A nanobody against the receiver domain of an Oscillatoriales response regulator

The surface this nanobody covers is mostly helical, with a stretch of loop along one edge. Leucines, isoleucines and a tryptophan lie among glutamates there, so nonpolar patches and negative charge sit side by side. It belongs to the CheY-like receiver domain of a response regulator from Oscillatoriales.

Target sequence: MNLVAKRKKILVVEDNLAYIHILKFAFEHSNWWAEAEIETVNDGKEAIDYLSRNQGNSGNHQGSDQLPHLILSDINMPHLSGLELLAWIRQTDHLKDLPFILMSSYIQPIELEIIQSLKANYYFIKPLTIPELLNNLNQTIKQLQLKEATVLEKL

Starting nanobody: QVQLQESGGGLVQSGGSLRLSCAASRNPYISIEMGWYRQAPGNQRELVASIRINGDTNYVDSVKGRFTISRDIAENTVYLQMNSLNPEDTAVYYCKGLALYRNRYSDYWGKGTQVTVSS

Co-folded model of the target and the binder:
Amino acid sequence: MNLVAKRKKILVVEDNLAYIHILKFAFEHSNWWAEAEIETVNDGKEAIDYLSRNQGNSGNHQGSDQLPHLILSDINMPHLSGLELLAWIRQTDHLKDLPFILMSSYIQPIELEIIQSLKANYYFIKPLTIPELLNNLNQTIKQLQLKEATVLEKL
Amino acid sequence: QVQLQESGGGLVQSGGSLRLSCAASRNPYISIEMGWYRQAPGNQRELVASIRINGDTNYVDSVKGRFTISRDIAENTVYLQMNSLNPEDTAVYYCKGLALYRNRYSDYWGKGTQVTVSS
């Protein structure tokens, strides 16, 4: 019997490279997040391109490319905001139930109205410290009722 | 670049009904608020009804109980069901939307559709 570990795939949508490094450091210090396969794109447009390509739009190596199990996105990004990305996902039939988490340094009342109406699965304010960031990342796992980030599959 | 297109206007007898539709043509697009305004000859454009993304509605007093605004978020469309029409409802009806598009909040207007209520 040959078993292969299959990792949960997480798409991070963030335009700030310094914050991507902070996120990756926090992931390494969380049991669940450290076991996940992390992929990053730098804005909502790139995220849409990524999600469209992974549904067989390109056709090359599509057997190894799968949809992410959740998306962690910043709100304020160039070209297409995280709110617009969420709206597009909720309106796309095969993606509409994809777990979507928003983060931002600040959330305005109009943004909160959109977040709630589009049913983001979770949101948090980007904290100033790594321990607080870890707490928010772990709350994401709890809110989504996610189980193991890696599962064993038979070949 | 959000474009709004009204339809459903026309001529109707007093006491009759019409249903206006307004569709947005751009995606991705978040419609935060959509509404109907009207302008009769010689008057200022006035709000008739609006609906927010959370479903909250607002109506001018003169149409309460006769008009109903609704929306289909998936189709990016807003409707105005107009019942018990009277000649004072005669106007050009305009669709207006507050949207988030390409990371910008902007108001967008349709070109209008004529509603004429005969005696």

Residues are numbered sequentially along each chain, without an antibody numbering scheme. Every structure and outcome here is a computed view of the interface, and none is a laboratory measurement.

At the start, the binder's CDR1 lies against target Leu83, Glu84, Ala87, Trp88, Ile110 and Ile114. CDR2 meets Glu113 and Ser117, while CDR3 reaches Met77, Leu83, Glu84 and Ile110. Each round makes substitutions in the best design so far.

Round 1. L98Y replaces a CDR3 leucine that has no lasting contact with the target. With this substitution, the starting design is predicted to be outperformed as a binder. Tyr98 rests against target Ile110, probably because the longer aromatic side chain reaches a nonpolar surface that leucine cannot. L98Y is carried forward.

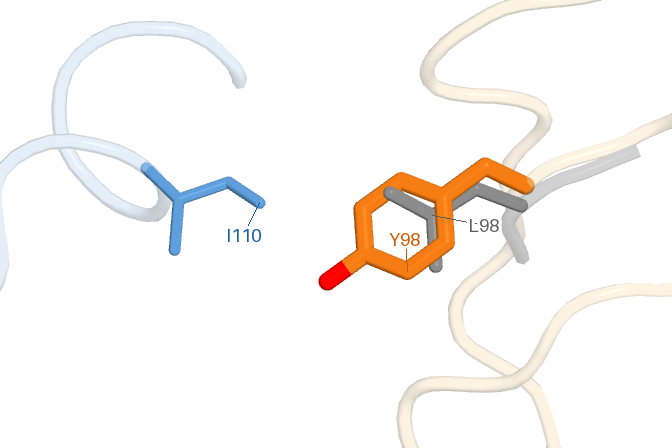
L98Y near target Ile110, with the old side chain in gray, the new one in orange and target residues in blue. Each close-up shows one of several predicted models, with close polar atoms joined by dashes; the text counts only contacts that most of the models share.

Round 2. I32L+R52K alters CDR1 Ile32, which lies on target Ile110 and Ile114, and CDR2 Arg52, which forms a salt bridge with target Glu113. Here the pair lowers predicted binding sharply and is discarded. Leu32 touches the same isoleucines, but Lys52 finds no stable partner. Binder Ile53 also leaves Glu113 and gains a backbone hydrogen bond to target Ser117. The lost salt bridge is the likelier cause, although neither substitution is tested alone.

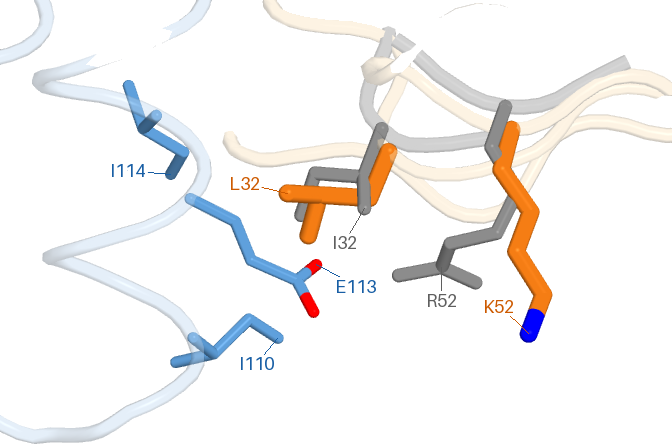
I32L+R52K with target Ile110, Glu113 and Ile114.

Round 3. I32V shortens the same isoleucine, over target Ile110 and Ile114. The binder is expected to end up binding about as well as before. Val32 keeps both contacts, and binder Tyr105 now touches Ile114 too, so the missing methyl group seems dispensable. Ile32 stays for now.

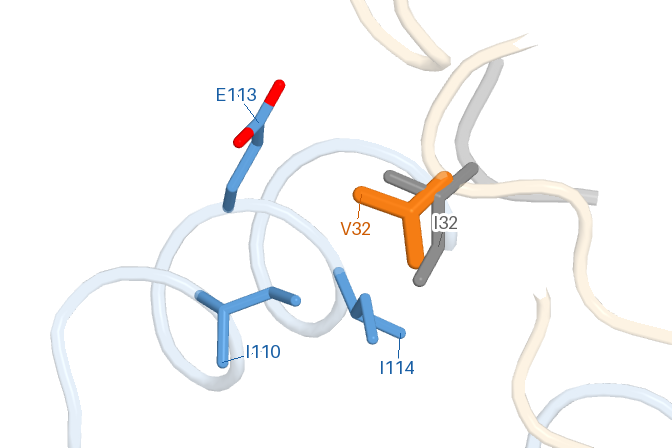
I32V with target Ile110, Glu113 and Ile114.

Round 4. P28A replaces a CDR1 proline that, in the current model, sits against target Leu80 and Glu84. If it goes ahead, the best design so far is predicted to remain the better binder. Ala28 touches only Glu84. The proline ring probably supplies nonpolar surface for Leu80 and may also stiffen the loop, and it is retained.

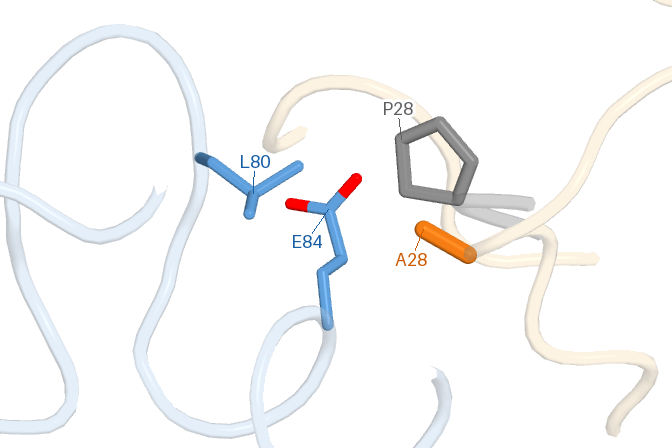
P28A with target Leu80 and Glu84.

Round 5. R52N puts a short, neutral amide in place of the arginine paired with target Glu113. Here the substitution lowers computed binding and is dropped. Asn52 makes no consistent contact, and binder Tyr98 loses target Ile110. Asparagine appears to lack both the reach and the charge to engage the glutamate.

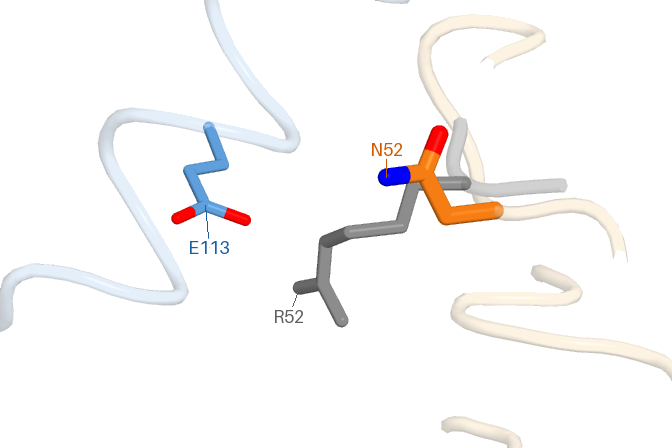
R52N with target Glu113.

Round 6. I30T changes a CDR1 isoleucine that spans target Leu83, Glu84, Ala87 and Ile114. The binder ends up binding worse in the prediction, and the substitution is set aside. Thr30 keeps only Ile114. Its hydroxyl is probably a poor fit for this largely nonpolar site, where it would shed water without gaining a hydrogen bond.

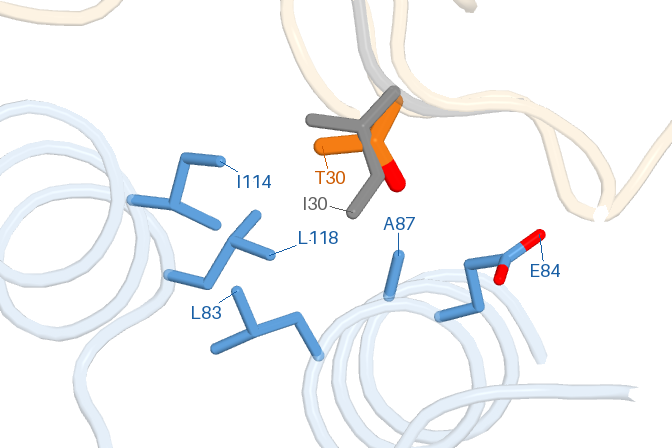
I30T with target Leu83, Glu84, Ala87, Ile114 and Leu118.

Round 7. R52K+L100I changes the partner of target Glu113 along with CDR3 Leu100, which covers target Leu83 and Glu84. Against this pair, the best design so far is predicted to be much the better binder, and it stands. Lys52 again misses Glu113, and Ile100 loses Leu83. Binder Tyr98 and Tyr105 leave target Ile110, and binder Glu75 approaches the like charge of target Asp93. New contacts from binder Pro28 to target Trp88 and from binder Ile53 to target Ser117 evidently do not compensate. Blame cannot be divided, but both designs containing Lys52 suggest that positive charge alone cannot replace arginine's longer, forked side chain.

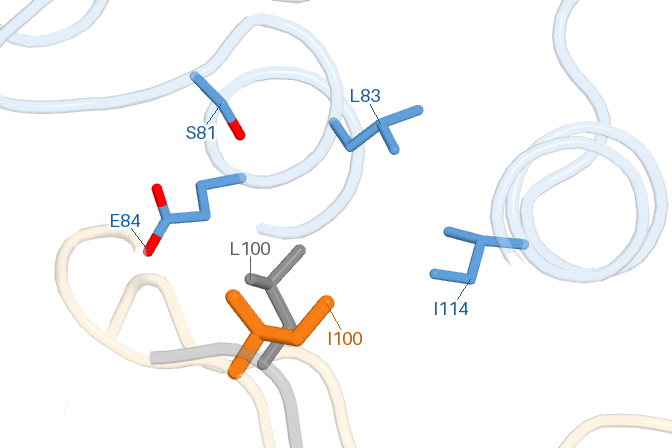
L100I with target Ser81, Leu83, Glu84 and Ile114.

Round 8. I30V trims a methyl group from the isoleucine lying across target Leu83, Glu84, Ala87 and Ile114. Here the substitution raises predicted binding and is carried forward. Val30 touches only Glu84 and Ile114, but contacts appear elsewhere: binder Pro28 with target Ile48, binder Ile53 with target Leu118, and a hydrogen bond from binder Asn76 to target Gln91. A smaller residue may let the surrounding loops settle closer. Threonine is similar in size and shape, so valine's advantage over it probably lies in being wholly nonpolar.

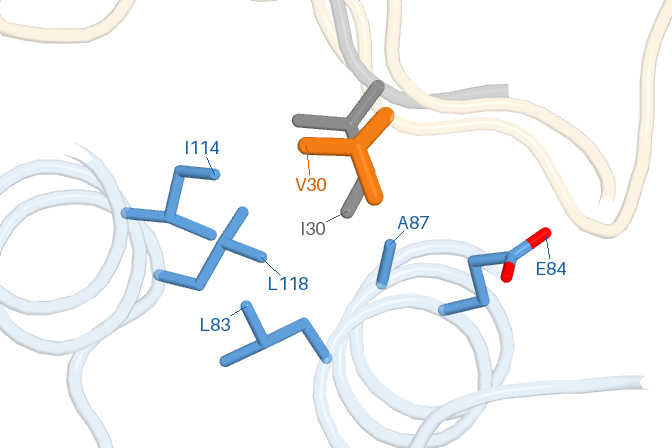
I30V with target Leu83, Glu84, Ala87, Ile114 and Leu118.

Round 9. I53Y+Y101I alters CDR2 Ile53, which rests on target Glu113, Ser117 and Leu118, and CDR3 Tyr101, which grazes target Glu84. The binder is expected to end up binding far worse, and neither substitution is kept. Tyr53 loses Glu113, while Ile101 remains marginal. Binder Asn103 gains target Ser81, but the recently acquired contacts with target Ile48 and Gln91 disappear. A bulky ring at position 53 is a plausible cause, though the pairing leaves this unproven.

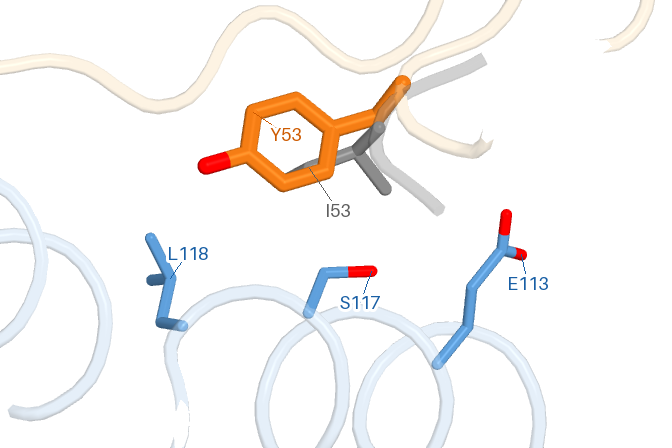
I53Y with target Glu113, Ser117 and Leu118.

Round 10. Y29L replaces a CDR1 tyrosine that only brushes target Ala87 and Gln91. With it, the best design so far is predicted to be roughly matched. Leu29 brushes the same residues, suggesting that the ring adds little at this edge of the interface. Tyr29 stays.

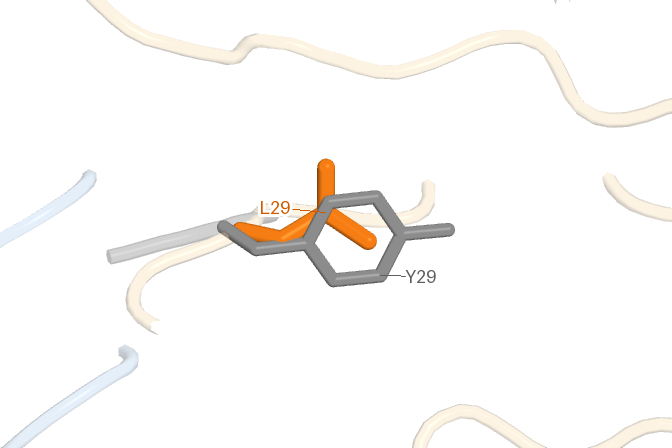
Y29L, with no target residue close enough to be drawn.

Round 11. Y29H puts a smaller, polar ring in place of that tyrosine beside target Ala87 and Gln91. Here the substitution keeps predicted binding steady and is not adopted. The nanobody is modelled in a different pose, however, with His29 faintly touching target Asn76 and Met77. The result therefore says little about histidine in the original site.

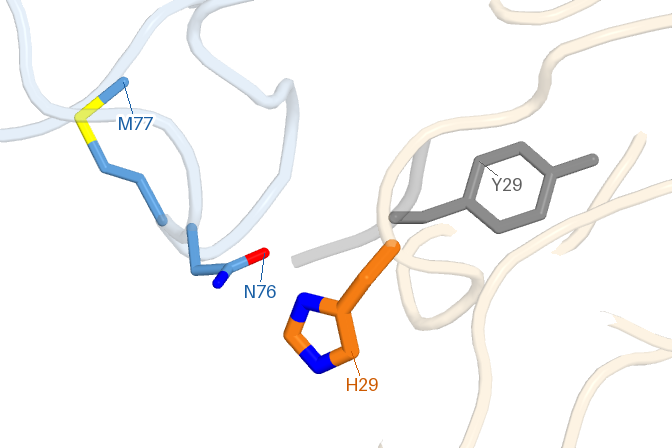
Y29H with target Asn76 and Met77, the old binder laid onto the new pose.

Round 12. I53G removes the side chain that lies on target Glu113, Ser117 and Leu118. The binder ends up with far weaker computed binding, and Ile53 is retained. Gly53 offers only a backbone hydrogen bond to Ser117. Binder Tyr105 gains target Ile114, while binder Pro28 loses target Ile48. Glycine probably leaves the helix surface uncovered and loosens CDR2.

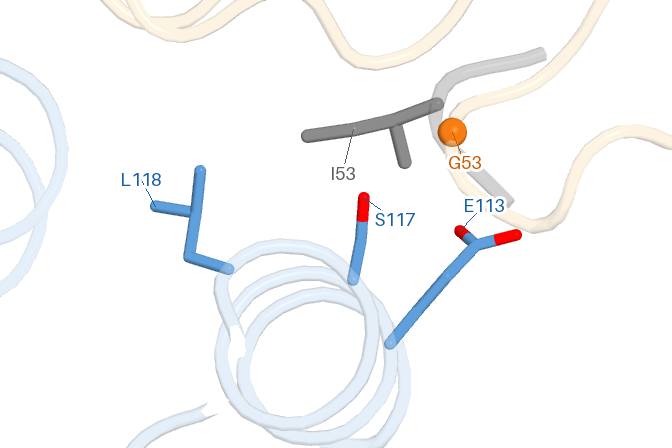
I53G with target Glu113, Ser117 and Leu118.

Round 13. R26L replaces a CDR1 arginine in glancing contact with target Gln91. If it goes ahead, the best design so far is expected to be matched. Leu26 has no persistent contact, so this arginine seems to contribute little. The design is left unchanged.

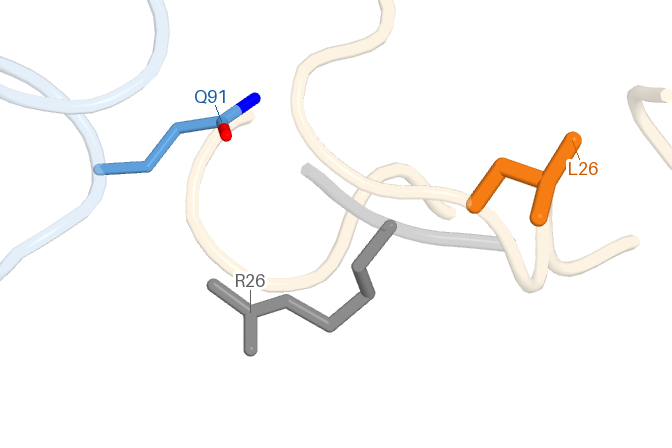
R26L with target Gln91.

Round 14. Y29F+I32V removes the hydroxyl from Tyr29, at the fringe of target Ala87 and Gln91, and shortens Ile32, on target Ile110 and Ile114. Here the pair raises predicted binding, and both are carried forward. Phe29 only grazes Gln91, and Val32 keeps both isoleucines. Binder Tyr105 gains Ile114, and binder Pro28 loses target Ile48. The contacts do not explain the gain. I32V was neutral in an earlier background and Y29F is untested alone, so neither can take the credit.

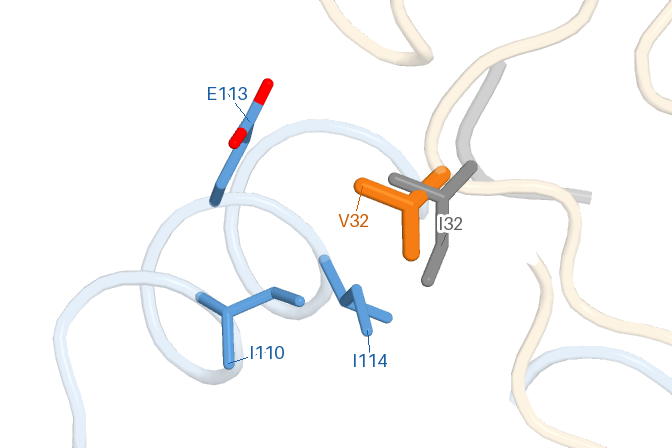
I32V with target Ile110, Glu113 and Ile114.

Round 15. R52F exchanges the arginine bridging to target Glu113 for an aromatic ring. The binder is predicted to end up binding worse, and Arg52 stays. Phe52 lies against Glu113 but cannot pair with its charge, which probably accounts for the decline. Binder Ile53 trades target Leu118 for Ile114, and backbone hydrogen bonds from binder Asn54 to target Ser117 and from binder Ile73 to target Gln91 are lost.

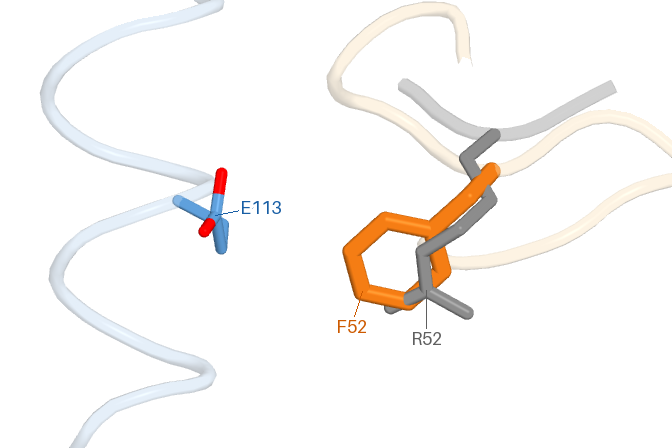
R52F with target Glu113.

Round 16. Y101F removes the hydroxyl from the CDR3 tyrosine that skims target Glu84. With it, the best design so far is predicted to be matched. Phe101 is just as peripheral, so the hydroxyl appears unimportant. The substitution is not adopted.

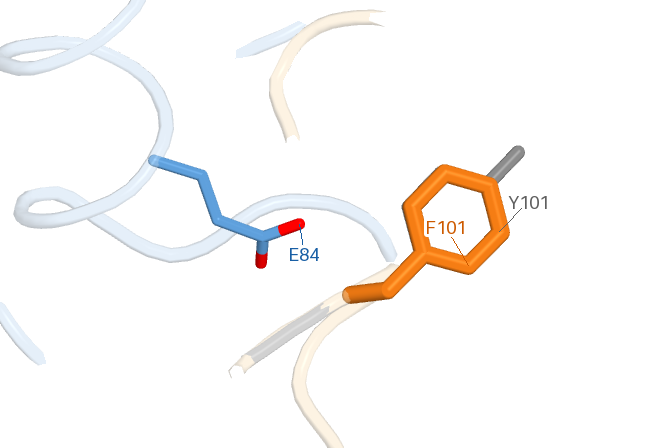
Y101F with target Glu84.

The best design overall is that of round 14, carrying Y29F+I30V+I32V+L98Y. It is predicted to bind far better than the start, and its interface is modelled with confidence.

Final nanobody: QVQLQESGGGLVQSGGSLRLSCAASRNPFVSVEMGWYRQAPGNQRELVASIRINGDTNYVDSVKGRFTISRDIAENTVYLQMNSLNPEDTAVYYCKGYALYRNRYSDYWGKGTQVTVSS

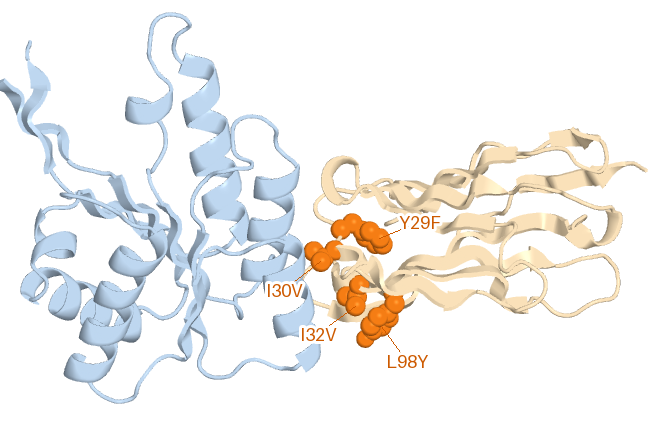
The final complex, with the target in pale blue, the binder in pale orange and side chains that differ from the start as orange spheres.

For this target, the predictions favor compact nonpolar side chains beside a well-placed charge. Binder Arg52 pairs with target Glu113, and Ile53 covers target Glu113, Ser117 and Leu118. Valine suits position 30, against target Glu84 and Ile114, and either valine or isoleucine serves at 32, against Ile110 and Ile114. Proline is preferred to alanine at 28, by target Leu80 and Trp88. Tyrosine is preferred to leucine at 98, although its contact with Ile110 is not a steady feature of the final model.

In CDR3, Leu100 covers target Leu83 and Glu84, and Tyr105 covers Ile110 and Ile114. The backbone at Arg102 and Asn103 hydrogen-bonds to Glu84, and Asn103 also bonds to the backbone of target Met77. None of these residues is varied alone. Binder positions 26, 29 and 101 are peripheral and tolerate the single substitutions tried. The predictions argue against replacing Arg52, placing a polar side chain at 30 or removing the side chain at 53, and less certainly against a bulky ring at 53.